# Mutational analysis of a nanobody designed against prefoldin subunit 4

Target, prefoldin subunit 4: MAATMKKTVAVEDVNVTFEDQKKINTFARNTNRMTEFKDEIEAKKKSLQNLQDASDDLMMAEDDTLLVPYQIGDVFISHTQEETQEMLEAAKEQLQQEIKDLEGKVSAIQQVLGDLKVQLYAKFGNNINLGADES

Starting nanobody: QVQLQESGGGLVQAGGSLRLSCAASAASLSDYNVGWYRQAPGKERAAAAAALPGGITLAADSVKGRFTISRDNAKNTVYLQMNSLKPEDTAVYYCAAGLYDEGRFDYWGQGTQVTVSS

The two are predicted to dock like this:
């Protein structure tokens, strides 16, 4: 005699397990991290523009024999306009690489959020709203 | 410890809308799960909606698509927007908060009455 007991639920409750809470917390943490990385990217893009402006200003100077002071420890070493342009280009390249690395981290986080979104919607359907914007 | 105060309840005709507020004091809600529970006459108190950290919300089948919960951490307030109200939504609505321990809400408001007339 195998009787299946039908349980009557008068109100459907949303049940969040410990594992579900961990996924939700991971989603929230990664959303915050992505915002932080995007803010850092924007700040670095502004710095890159400032370096480009400085490089442009140096190229437009009419006196390319003018020495540009550069400090090493307690000693100033003067550089030609050409040497200063090479230093600016190196700084711009480093900054561009840092931006590219951060953009890679944002992309990786977007994949994690996409995977978690699929899992959470598969379990909770339209009972859950994740609210996060995907940029 | 968190202190919660609901507001925004009242009488509304079926099909109408109300917005409930749950203002918190003494502590920030930003790390709390906040739930809206309701208790109709003669019924047990039951969860209708919850706001979790990170902008995540949950809604019971009976209210999904009609009720929207939202959180404003800058104002330390959680809202429940109730649309397309039905007479069966008549209840005392409670705001509750708890850290992320499953199934435990340690802090409760006093409740606000919502009455939906036909």
């Amino acid at each position: 005699m195998a009787a299946t007991m039908k349980k009557t639920v008068a109100v459907e409750d949303v049940n969040v397990t410990f594992e579900d809470q961990k996924k939700i917390n991971t989603f929230a943490r990664n959303t915050n991290r992505m915002t932080e990385f995007k803010d850092e990217i924007e700040a670095k893009k502004k710095s890159l523009q400032n370096l480009q402006d400085a490089s442009d200003d140096l190229m437009m100077a009419e006196d390319d024999t003018l020495l540009v002071p550069y400090q090493i420890g307690d000693v100033f070493i003067s550089h030609t306009q050409e040497e200063t342009q090479e230093m600016l280009e190196a700084a711009k390249e480093q900054l561009q690489q840092e931006i590219k690395d951060l953009e890679g981290k944002v992309s990786a986080i977007q994949q994690v959020l996409g995977d978690l979104k699929v899992q959470l919607y598969a379990k909770f359907g339209n009972n859950i709203n994740l609210g996060a914007d995907e940029s | 410890q968190v202190q919660l105060q609901e507001s925004g309840g009242g009488l509304v005709q079926a099909g109408g809308s109300l917005r409930l507020s749950c203002a918190a004091s003494a502590a920030s809600l930003s790390d709390y799960n906040v739930g809206w529970y309701r208790q109709a006459p003669g019924k047990e108190r039951a969860a209708a909606a919850a706001a979790l950290p990170g902008g995540i919300t949950l809604a019971a089948d009976s209210v999904k698509g009609r009720f929207t919960i939202s959180r404003d951490n800058a104002k330390n307030t959680v809202y429940l927007q109730m649309n397309s109200l039905k007479p069966e939504d008549t209840a005392v609505y409670y705001c509750a908060a708890g850290l992320y321990d499953e199934g435990r809400f340690d802090y409760w408001g006093q409740g606000t009455q919502v009455t939906v007339s036909s």

In the starting model, the nanobody's CDR2 lies across helical target residues I24 and F27 and the target loop N126–L130, while CDR3 reaches target Q21 and N25. Numbering is sequential along each chain, not an antibody scheme, and all mutations are in the nanobody. All structures and binding effects here are computed, not measured. Each mutant is built on and compared with the reference, the best design so far.

(1) I56T, T57F and Y100H change both loops. I56 rests on target I24, F27, I128 and L130, T57 shares a backbone hydrogen bond with target N129, and Y100 contacts target Q21 and N25. The mutant ranks worse. It cannot be placed reliably, but polar threonine may suit the hydrophobic patch under position 56 poorly.

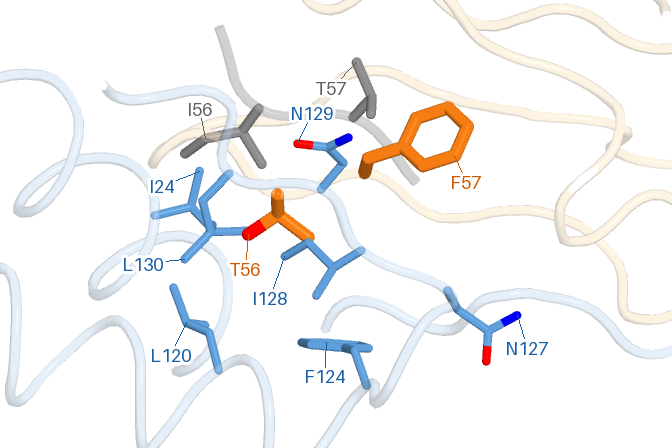
I56T and T57F overlaid on the reference pose near target I24 and I128–L130, with old side chains gray, new ones orange and target residues blue. In every panel, a dashed line is a polar contact in that particular model; some don't hold up in repeat predictions, and the text doesn't count them.

(2) L58R and A59L replace a leucine lying against target V14 and I128 and an alanine whose backbone hydrogen-bonds to target N127. The pair is predicted to be deleterious. No dependable pose emerges, possibly because arginine brings a charge among nonpolar side chains.

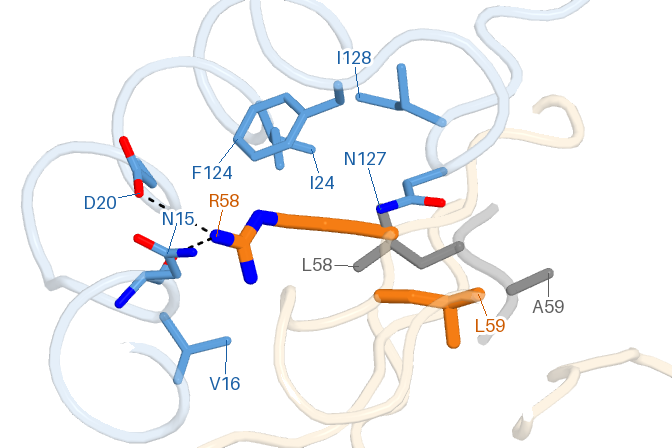
L58R and A59L near target V16, F124, N127 and I128.

(3) R104T and F105Y alter two CDR3 residues without consistent target contacts. By the model, the mutant is more likely to bind, and it becomes the reference. T104 lies against target K6 and K7, and Y105 grazes target V9. Elsewhere, nanobody R38 gains a salt bridge to target E12, while nanobody A47 and I56 gain target V11 and A28, respectively. Removing a positive charge may let CDR3 approach the two lysines.

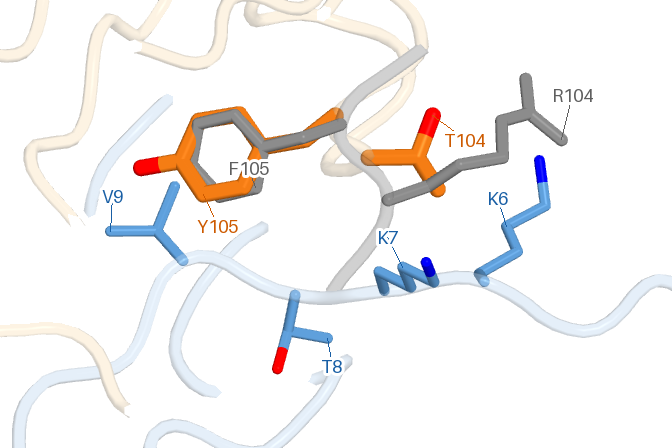
R104T and F105Y beside target K6–V9, with the earlier nanobody overlaid on the new pose.

(4) P53Q and Y100F affect a proline grazing target A28 and a tyrosine resting on target N25. The pair is predicted to be beneficial and is carried forward. Q53 lightly touches target A28 and N32, while F100 covers target N25, A28 and R29. Without its hydroxyl, the ring may settle more closely on the helix.

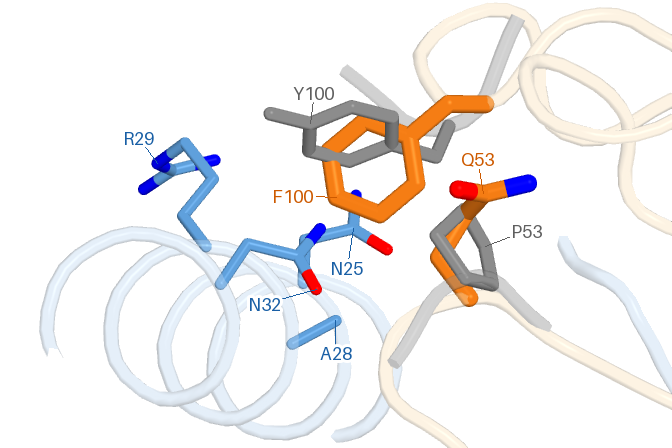
P53Q and Y100F with target N25, A28, R29 and N32.

(5) A50G, G55S and L58F all fall in CDR2. A50 brushes target V9 and V11, G55 brushes target N129–G131, and L58 contacts target V11 and I128. The mutant ranks far worse. Its pose is too uncertain to interpret, although phenylalanine may be too bulky at position 58.

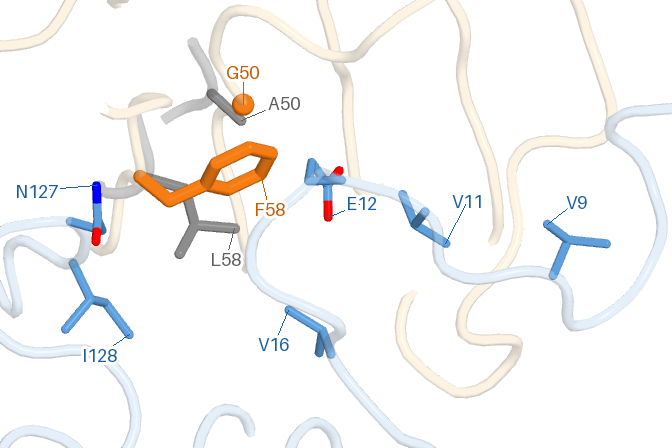
A50G and L58F near target V9, V11 and I128.

(6) I56L and F100Y modify the side chains covering target F27, A28, I128 and L130, and target N25, A28 and R29, respectively. Together they are predicted to be damaging. L56 gains target I24 but loses A28 and I128, and Y100 only skims target Q21 and N25. Side-chain shape seems to matter at 56, and the hydroxyl again accompanies sparser packing at 100.

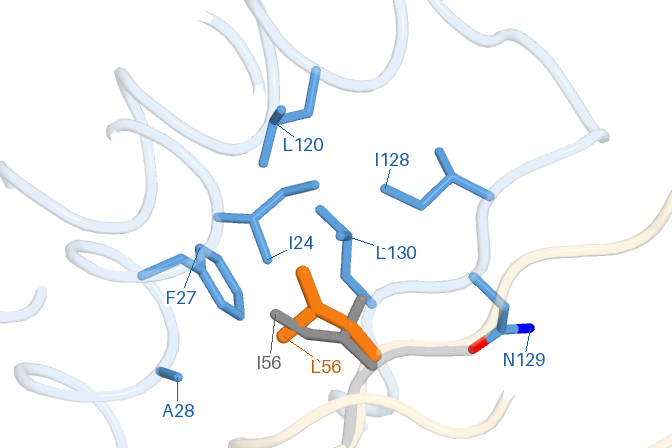
I56L among target I24, F27, A28, I128 and L130.

(7) L58Y and F100S replace the leucine on target V11 and I128 and the ring on target N25, A28 and R29. This mutant is far less likely to bind, by the model. In a shifted pose, Y58 hydrogen-bonds to the target V14 backbone and contacts target V16, F124, N127 and I128. However, S100 hardly reaches the helix, and framework contacts with target V11 and E12 are lost, which probably outweighs the gains.

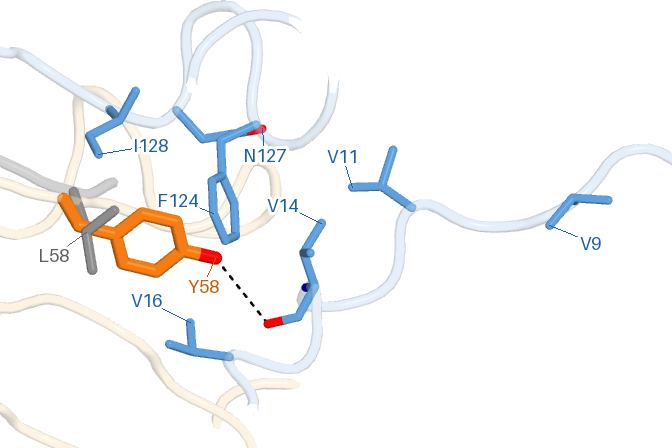
L58Y with target V11, V14, V16, F124 and I128.

(8) Q53G, G54E and Y105P change two residues loosely touching the target helix around A28 and N32, and the tyrosine on target V9. The predicted effect is strongly deleterious. The nanobody moves, E54 meets target N32, P105 has no stable partner, and nanobody I56 loses target I128. Losing the tyrosine ring or the backbone freedom of G54 could be responsible.

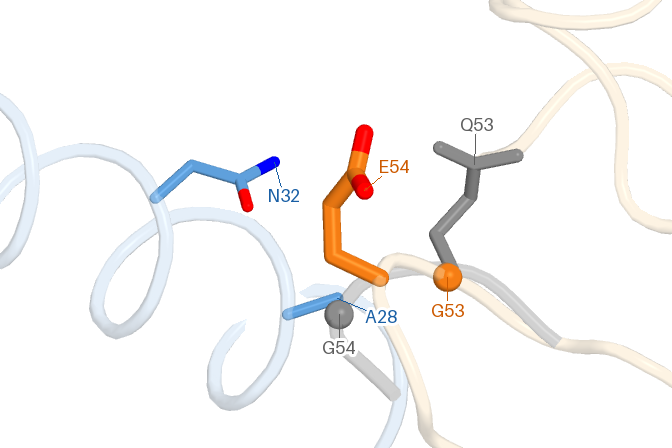
Q53G and G54E beside target A28 and N32.

(9) L52V shortens a side chain contacting target V9 and I24, and G103F adds a ring where glycine skims target K7–V9. The mutant ranks worse. V52 keeps only target I24, while F103 meets target Q21. The ring's new contact may not compensate for the reduced packing around target V9.

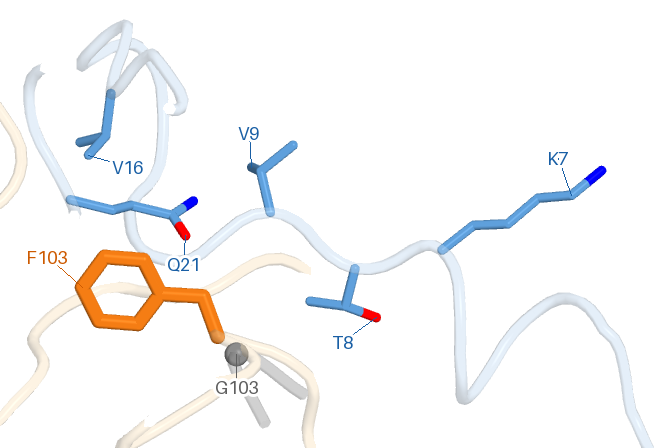
G103F near target K7–V9, V16 and Q21.

(10) D101W and Y105R replace an aspartate grazing target N25 and R29 and the tyrosine on target V9. The combination is predicted to be severely damaging. Neither new residue holds a contact, and in the shifted pose nanobody A47 loses target V11 and E12. Arginine may be unwelcome near target K6 and K7.

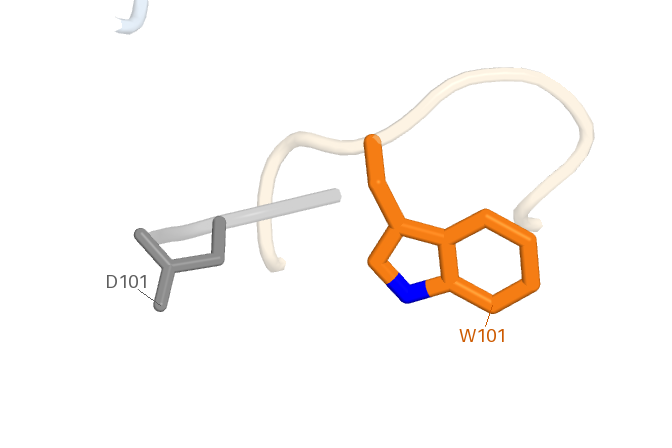
D101W, with the earlier nanobody overlaid on the new pose and no target residue close enough to draw.

(11) G54R and D101E change residues that lightly touch target A28, T31, N32 and L130, and target N25 and R29, respectively. They are predicted to be neutral, so the reference stands. R54 lies along target A28, T31 and N32 and hydrogen-bonds to target N32 and T35, while E101 grazes target N25. The new bonds may only offset the cost of desolvating and ordering arginine.

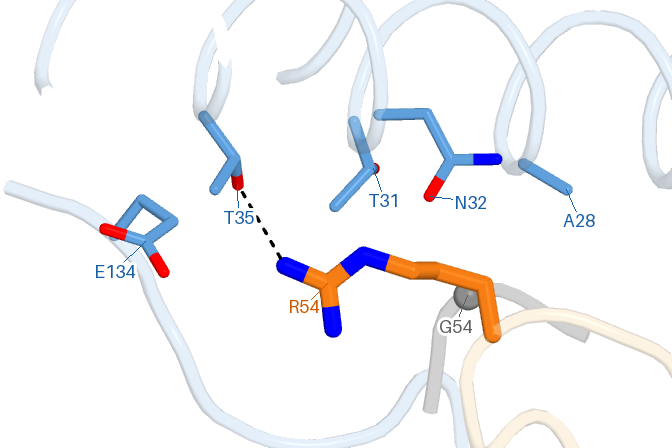
G54R with target A28, T31, N32 and T35.

(12) L58I and G103P alter the leucine on target V11 and I128 and the glycine skimming target K7–V9. The mutant ranks better and becomes the reference. The pose shifts, placing I58 against target V14, V16, F124, N127 and I128, and P103 on target F18. The nanobody's F100 backbone gains hydrogen bonds to target Q21 and N25, although its A47 loses target V11 and E12. Proline may stiffen CDR3 in a useful conformation.

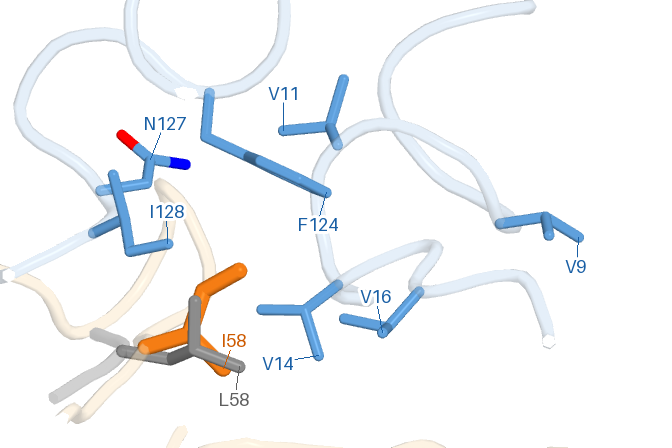
L58I among target V11, V14, V16, F124 and I128.

(13) I58L, L99P and D101S come next. I58 has the contacts just described, L99 brushes target Q21, and D101 now forms a salt bridge with target R29. The set is predicted to be advantageous and is retained. After another shift, L58 returns to target V11 and I128, P99 has no consistent contact, and S101 grazes target F18. Nanobody N33 gains a hydrogen bond to target Q21, and nanobody Y37 engages target K7 and T8. The mutated residues' own contacts do not explain the gain, which may come from repositioning.

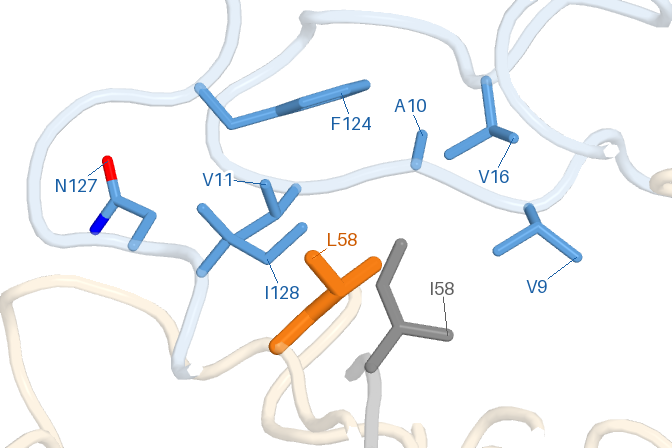
I58L near target V11, V16, F124 and I128.

(14) N33H replaces the CDR1 residue hydrogen-bonded to target Q21, and D106W an aspartate brushing target K6. Both together are predicted to be tolerated, leaving the reference unchanged. H33 rests on target V9 and W106 on target K6. This packing may balance the lost hydrogen bonds to target Q21 and T8.

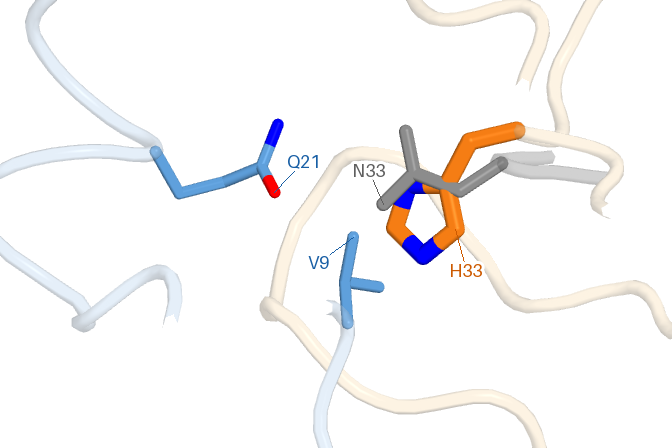
N33H with target V9 and Q21.

(15) A59G and P103T change residues whose backbones hydrogen-bond to target N127 and V9, respectively; P103 also nestles against target V9, V16, T17, F18 and Q21. By the model, the mutant is less likely to bind. The backbone bonds survive, but T103 packs only against target F18, suggesting that the proline ring itself contributes.

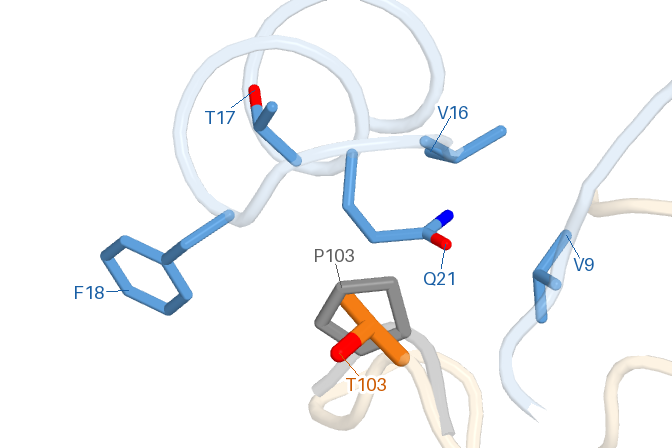
P103T among target V9, V16, T17, F18 and Q21.

(16) L52R, Q53I and I56H alter the CDR2 face on the helix. L52 contacts target I24, Q53 target N25 and A28, and I56 target I24, F27, A28, I128 and L130. The mutant ranks far worse. No reliable pose is obtained, plausibly because arginine and histidine bring charge and polarity to a hydrophobic surface.

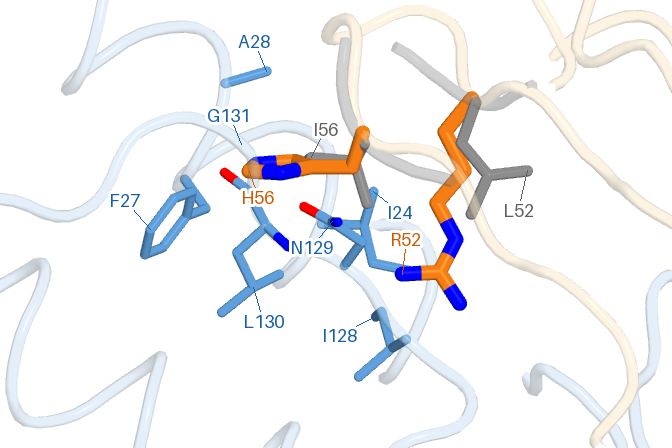
L52R and I56H overlaid on the reference pose near target I24, F27, I128 and L130.

The best design is mutant 13, which ranks far better than the start and has a confidently predicted interface. It carries P53Q, L99P, Y100F, D101S, G103P, R104T and F105Y.

Final nanobody: QVQLQESGGGLVQAGGSLRLSCAASAASLSDYNVGWYRQAPGKERAAAAAALQGGITLAADSVKGRFTISRDNAKNTVYLQMNSLKPEDTAVYYCAAGPFSEPTYDYWGQGTQVTVSS

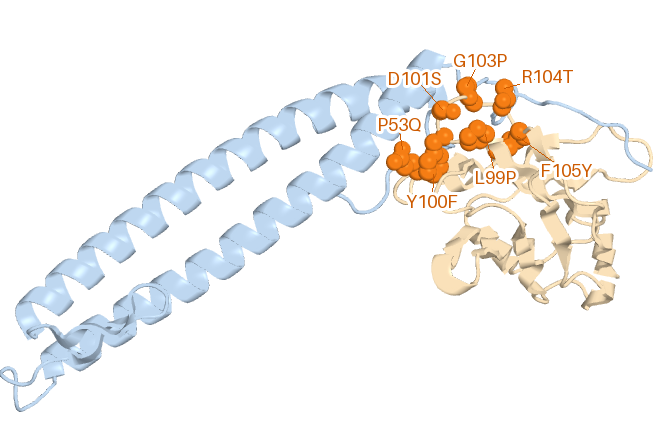
The final complex, with the target pale blue, the nanobody pale orange and side chains that differ from the start as orange spheres.

No mutation is tested alone, so preferences at individual positions are inferences. The predictions favor an aliphatic CDR2 core: L52 on target I24, I56 between the target helix and I128 and L130, and leucine or isoleucine at 58. Beside it, the backbones of nanobody residues 57 and 59 pair with target N129 and N127. In CDR3, they favor phenylalanine at 100 near target N25, proline at 103 against target V9 and F18, and uncharged T104 and aromatic Y105 along target K6–V9. Nanobody N33, Y37 and W108 add hydrogen bonds to target Q21, T8 and M5, respectively. The predictions disfavor polar or charged residues in the CDR2 core, aromatic rings at 58 and arginine at 104 or 105, and show no clear benefit from added contacts at 54 or 106.